Editing a minibinder against a CopG family protein

The surface covered by the binder was a patch of beta strands, bordered by loops and helices, on a CopG family DNA-binding protein from Maricaulaceae. Every structure and binding effect described here came from computation rather than measurement.

Target sequence: MSAPFIAIVHRDAEDVFGAFFPDVPGCYASGSTLDTLLHDAAHALRAHLDALEDFGKPLPAARSLQAVMEDPALDDDRADAFVIVPVSPLARAGKPKRININVDEFALERIDRAARKAGLSRSRFLVESALQATSER

Starting binder, 87 residues: SDALERFESLDFFLYRVGGGELAEEIRERLKEDIGEDVEAAVEAIREIKKEFKEERKEEGEDVGSSPRDRFVLRFLKRVEKDLEALL

Predicted structure:
Amino acid sequence: MSAPFIAIVHRDAEDVFGAFFPDVPGCYASGSTLDTLLHDAAHALRAHLDALEDFGKPLPAARSLQAVMEDPALDDDRADAFVIVPVSPLARAGKPKRININVDEFALERIDRAARKAGLSRSRFLVESALQATSER
Amino acid sequence: SDALERFESLDFFLYRVGGGELAEEIRERLKEDIGEDVEAAVEAIREIKKEFKEERKEEGEDVGSSPRDRFVLRFLKRVEKDLEALL
Repeated sequence: MSAPFIAIVHRDAEDVFGAFFPDVPGCYASGSTLDTLLHDAAHALRAHLDALEDFGKPLPAARSLQAVMEDPALDDDRADAFVIVPVSPLARAGKPKRININVDEFALERIDRAARKAGLSRSRFLVESALQATSER
Repeated sequence: SDALERFESLDFFLYRVGGGELAEEIRERLKEDIGEDVEAAVEAIREIKKEFKEERKEEGEDVGSSPRDRFVLRFLKRVEKDLEALL
């Protein structure tokens, strides 16, 4: 599981957010809202880290928020920042695998209702719910 | 193309924050220069930054007087630093 990297986020006057990562040179994110920016940031980190691995480059080491806030080389970068926050890379996408499971018919009915309410397919709902449970542990 | 792939998020970022015309200019210059070496890419970014400032002067505006200009310049400076770190 990758450690989070600190993003320094700036906003112009026109609802454009931009961010970079002091510890991941060359990785940038943008969005029309803070939420979409943070989503883009997680994707950008994942793509960048995967590219570094594909080219055999060492992976960057994440510093703590405190270390980033105290680094004098970043004084100008932190000036007028909208927010400075940790961002975890999006989970690495694996090769899809087919599995078979046995599910009680009444449990399956409940699962299908919850998936429909969430706007997800059965498969996506099962995967996302299980992964969320691992994060909450 | 190796270096260009490591800067993949920069291309999308520039489209969103710089507008179409600026982003296209930056993309074309970086494709030419990164294909040869990182030092040439650093010089390309420095030229883009200089031209951005000169365009603001020609329009009678003080560079850095608008939040948009400061935002764009901040990220051009960051890109320059990130490329220099590869030398």

Binder helix 1 lay across target Y28 to S30 and reached the helix bearing H48 and F55. Helix 4 covered target H10 to F20 and the loop at P25 and G26. Each candidate was made from the working design, the best so far, and compared with it.

With R6N+R74F, the binder was predicted to bind less avidly. In helix 1, R6 had made a backbone hydrogen bond with target H48. In helix 4, R74 had hydrogen-bonded to target H10 and the backbone of D76 and A79, which a phenyl ring cannot do. The candidate could not be placed reliably and was dropped.

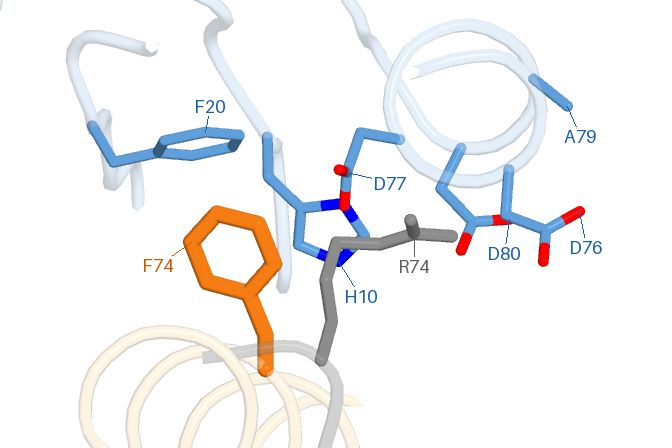
R74F near target H10, D76 and A79, with the old side chain gray, the new one orange and target residues blue. Here and below, any dashes link polar atoms that lie close in one sampled model; the text counts only contacts that most of the models share.

S9N+D69K was likely beneficial for predicted binding and became the working design. In helix 1, S9 had rested on target Y28 and hydrogen-bonded to its backbone, whereas N9 only brushed target S121. Position 69, in helix 4, had no lasting contact either way. These contacts did not explain the gain.

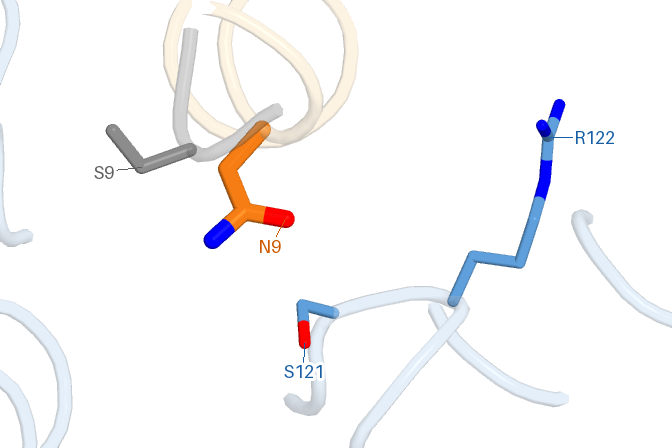
S9N near target S121 and R122, with the old binder laid onto the new pose.

The V17F+F71M variant's modelled engagement faded sharply. V17, in helix 1, had only grazed the target's strands, while F71, in helix 4, had lain against target H10, R11, D12 and V16. No dependable pose emerged, so neither edit could be singled out, and the pair was discarded.

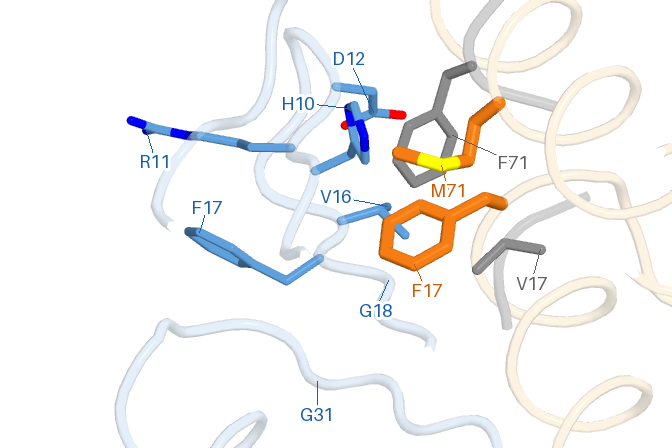
F71M and V17F by target H10 to D12 and V16 to G18, with the variant laid onto the earlier pose.

With F12L+R16F, both in helix 1, expected binding was far weaker. F12 had touched target R116 and L120, and R16 had leaned on target S30. The binder now sat differently, with L12 against target F55 and F16 against H48 and A51. The new hydrophobic contacts apparently did not make up for the old arrangement, and neither edit was kept.

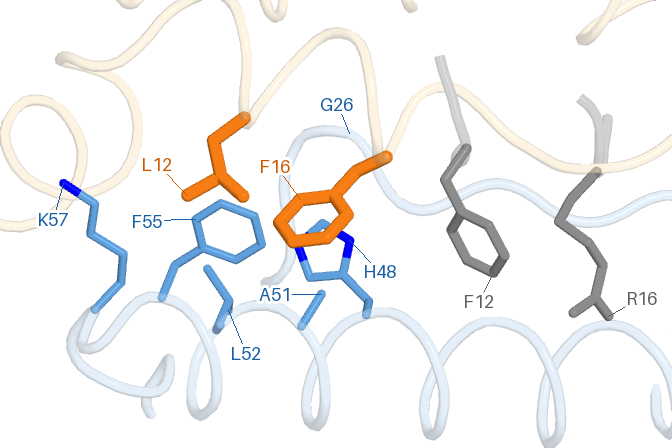
R16F and F12L near target H48, A51 and F55, with the old binder laid onto the new pose.

F71M+R78A was predicted to be strongly detrimental and was set aside. Besides replacing the ring at 71, it removed a helix 4 arginine that lay along target F20 and formed a salt bridge with D77. Alanine can do neither job, which may have mattered, but the pose was too uncertain to tell.

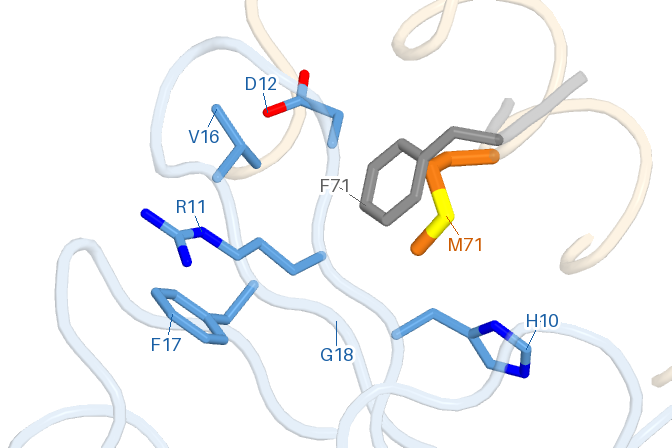
F71M by target H10, D12 and V16, with the variant laid onto the earlier pose.

The N9W+F71E variant's computed engagement fell steeply, and it too was dropped. N9 had scarcely met the target, while F71 had covered target H10 to D12 and V16. Glutamate would bring negative charge close to D12, and tryptophan would add considerable bulk. Without a trustworthy pose, both explanations remained conjecture.

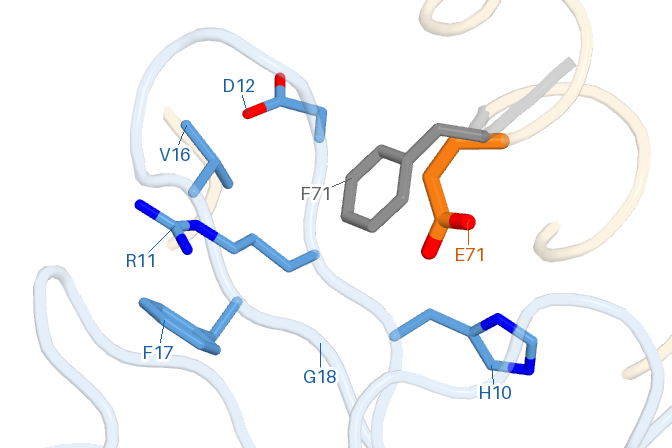
F71E by target H10, D12 and V16, with the variant laid onto the earlier pose.

With D2E+R68K+V79G, the binder was expected to bind more avidly, and all three edits were carried forward. In helix 1, position 2 traded a faint touch on target F55 for one on K57. In helix 4, K68 preserved the salt bridge to target D12, while G79 gave up most of valine's contact with Y28. Binder R6 settled on target P25 and G26, and N9 hydrogen-bonded to the G26 backbone, as F7 and R16 lost contacts. This resettling of helix 1 may have supplied the gain.

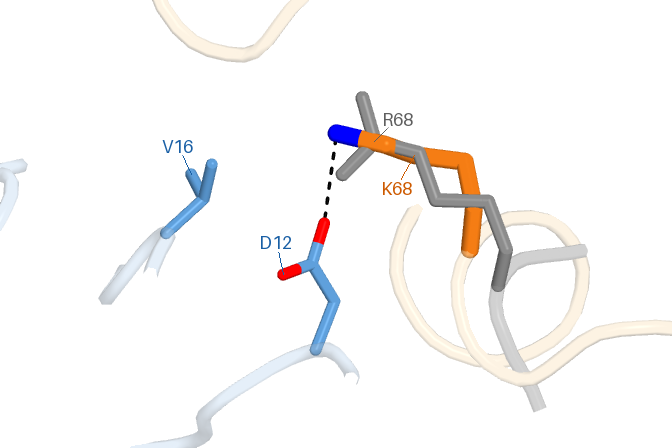
R68K beside target D12 and V16.

E2Y+P67R was likely neutral for predicted binding, so the working design stood. Unlike the glutamate, Y2 hydrogen-bonded to target H48 and lay against L52, F55 and K57. However, R67 in helix 4 mostly lost proline's contact with target A13, and binder N9 left target Y28. Gains and losses may have cancelled.

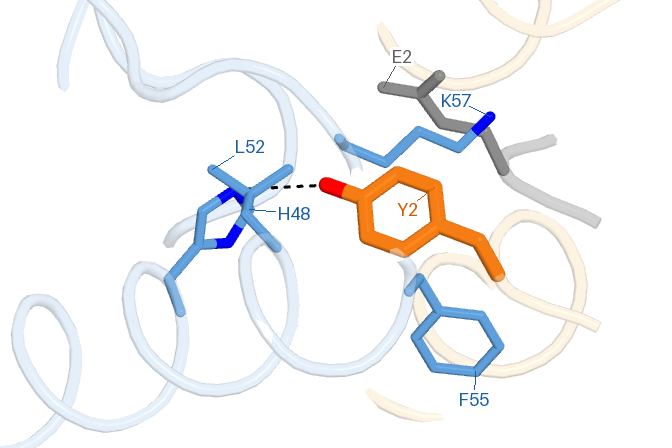
E2Y among target H48, L52, F55 and K57.

The E5L+A44E+F71M variant's modelled engagement intensified, making it the working design. E5, in helix 1, had lacked a stable partner, whereas L5 nestled against target H48, A51 and F55, a largely nonpolar patch suited to leucine. Position 44, in helix 3, stayed out of the interface. M71 kept most of the ring's contacts and added a backbone hydrogen bond with target D12, although binder K68 lost its salt bridge there. Methionine was thus acceptable at 71, suggesting that its earlier losses reflected the accompanying edits or the surrounding sequence.

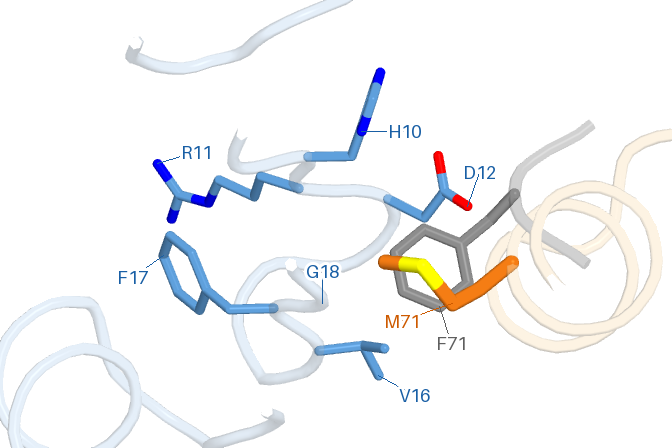
F71M against target H10, D12 and V16 to G18.

With E2I+F75V, predicted binding weakened greatly, and the candidate was discarded. Position 2 moved from target L52 to F55 and K57. In helix 4, F75 had spanned target G18, A19, F20 and Y28, but valine held none of them. A short, branched side chain probably could not reach the floor of this hollow.

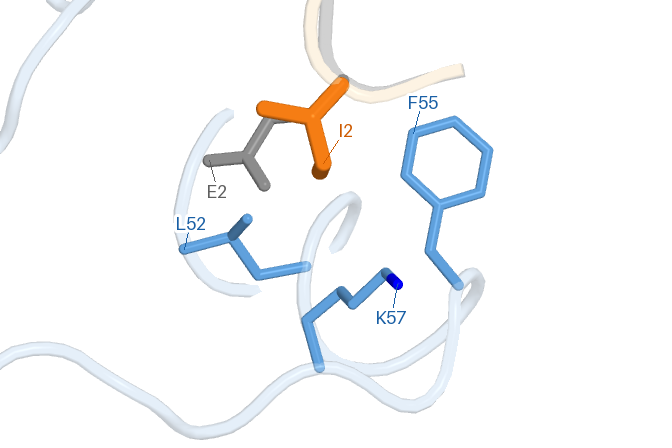
E2I near target L52, F55 and K57.

F13N+F75I was computed to be highly detrimental and was not kept. In helix 1, F13 had covered target G18 and Y28 to S30; N13 touched Y28 and hydrogen-bonded to the G26 backbone. I75 retained only Y28. The binder shifted and L5 lost target H48 and A51, perhaps because both rings over the strands had gone at once.

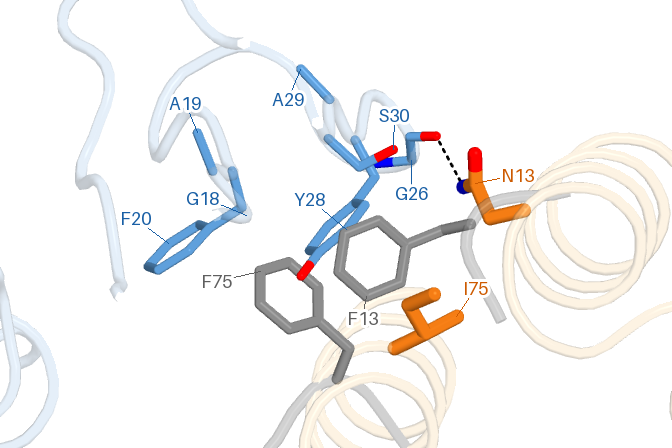
F13N and F75I near target G18 to F20 and Y28 to S30.

The R70S+F75A variant's expected engagement faded, leaving the working design in place. Position 70, in helix 4, only skimmed target D12 before and after. A75 barely reached target Y28, and binder D82 lost its hydrogen bond to that tyrosine. The missing ring was again a plausible cause, though the smaller loss with alanine showed that size alone did not order these outcomes.

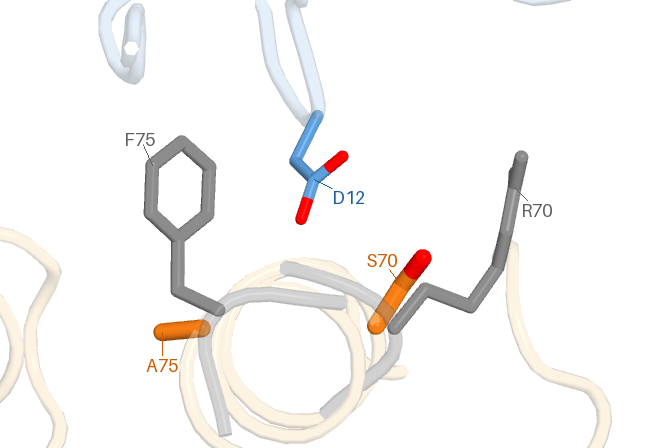
F75A and R70S with target D12, the old binder laid onto the new pose.

With L5Y+F13Y, the binder was predicted to bind much as before, and neither edit was adopted. Y5 occupied the same target patch as leucine. Y13 left target G18 but hydrogen-bonded to D40 and the Y28 backbone, while binder N9 lost its bond to target H48. Both sites seemed to have room for tyrosine, without net benefit.

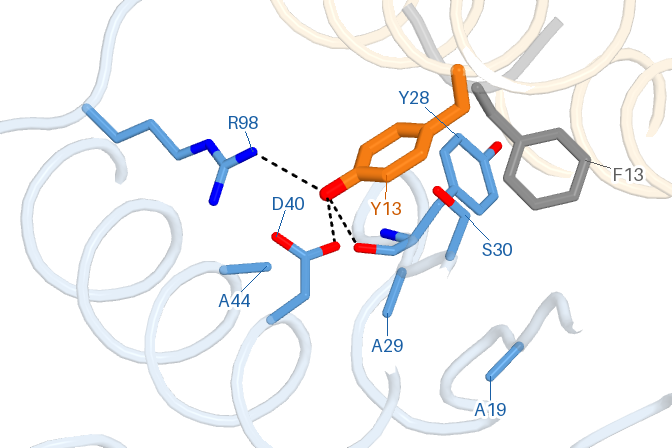
F13Y near target Y28 to S30 and D40.

E2W+R16Q was likely very detrimental to modelled binding and was dropped. W2 kept target L52 and added K57. R16 had by now formed hydrogen bonds to target S30 and a salt bridge with D40, whereas the shorter, uncharged glutamine hardly reached S30. Losing that polar anchor was the more evident explanation.

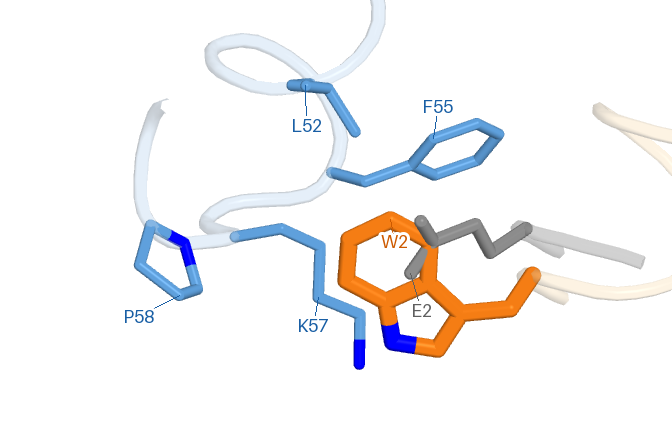
E2W near target L52, F55 and K57.

The L5F+L10Q+F75N variant's predicted engagement collapsed, with no credible pose, and it was discarded. L5 had rested on the target's helix, L10 in helix 1 on target Y28, and F75 on the strands. Amides at 10 and 75 would plausibly suit those nonpolar contacts poorly, but the edits could not be separated.

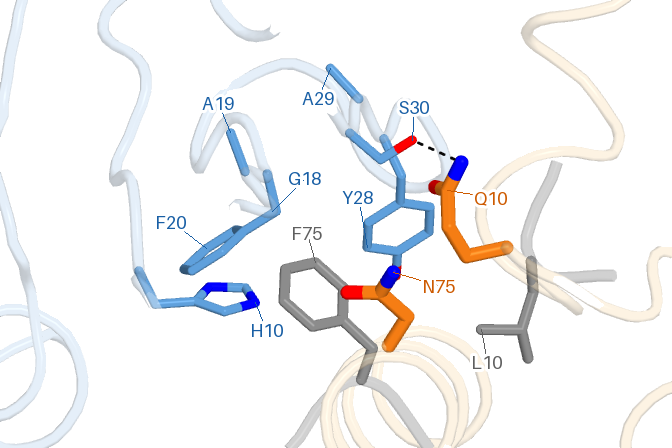
F75N and L10Q near target G18 to F20 and Y28.

With F13V+L22I, the binder was expected to bind more avidly, and this became the working design. V13 kept target Y28 and A29 but released G18 and S30. Position 22, in helix 2, made no persistent contact with either residue in place. Binder R74 gained target D12, while F75 lost A19 and F20. Position 13 evidently did not need a ring, but the contacts left the improvement unexplained.

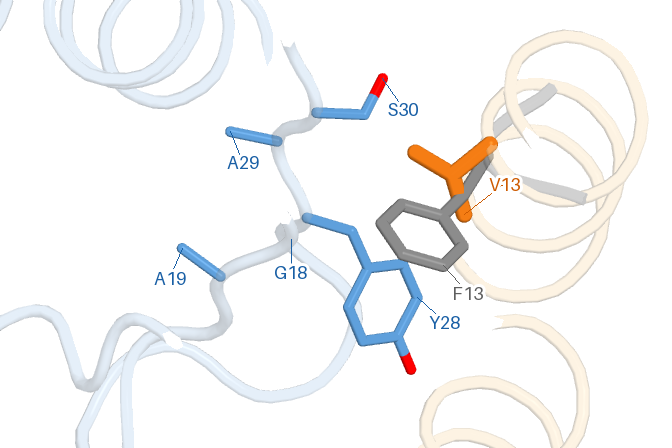
F13V near target G18, Y28, A29 and S30.

R16K+E61D was likely neutral for computed binding and was not adopted. K16 kept a hydrogen bond to target S30 and the salt bridge with D40, though not the bond to the S30 backbone. Position 61, in a loop, had no steady contact before or after. A long, positive side chain seemed sufficient at 16.

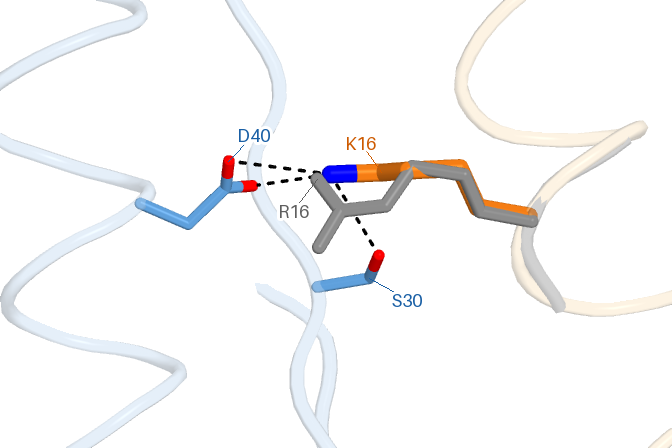
R16K beside target S30 and D40, with the old binder laid onto the new pose.

The best design overall was therefore the F13V+L22I candidate, carrying D2E+E5L+S9N+F13V+L22I+A44E+R68K+D69K+F71M+V79G. Its interface was modelled with confidence, and its predicted binding was far better than that of the start.

Final sequence: SEALLRFENLDFVLYRVGGGEIAEEIRERLKEDIGEDVEAAVEEIREIKKEFKEERKEEGEDVGSSPKKRMVLRFLKRGEKDLEALL

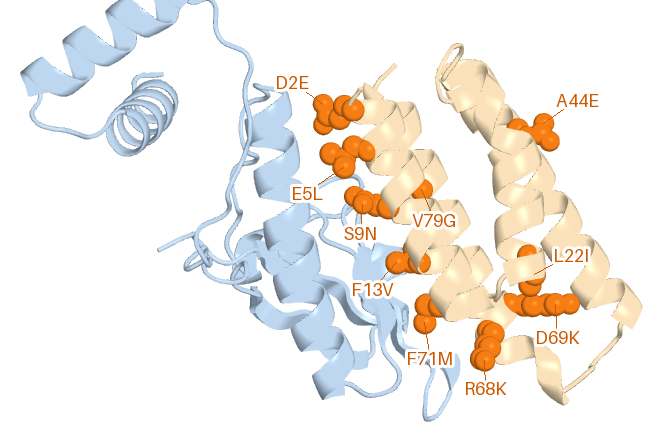
The final complex, with the target pale blue, the binder pale orange and side chains that differ from the start as orange spheres.

The predictions favored a nonpolar core with polar anchors around it, although every candidate combined edits, so individual preferences remained inferences. On binder helix 1, they favored leucine or tyrosine at 5 against target H48, A51 and F55, and L10 with a valine or aromatic residue at 13 over target Y28 and A29. Binder N9 supplied hydrogen bonds to target G26 and H48, and position 16 called for arginine or lysine toward target S30 and D40.

On helix 4, they favored methionine or phenylalanine at 71 over target H10 and V16, and phenylalanine at 75 against target G18 and Y28. Arginines at 70, 74 and 78 met the target's acidic D12, D80 and D77, while binder D82 hydrogen-bonded to target G26 and Y28. The changes to avoid were those that recurred in, or accompanied, predicted losses: shrinking F75, removing the positive charge at 16, 74 or 78, and placing an acid at 71. Extra hydrophobic bulk at position 2 added contacts but brought no predicted gain in any pairing tried.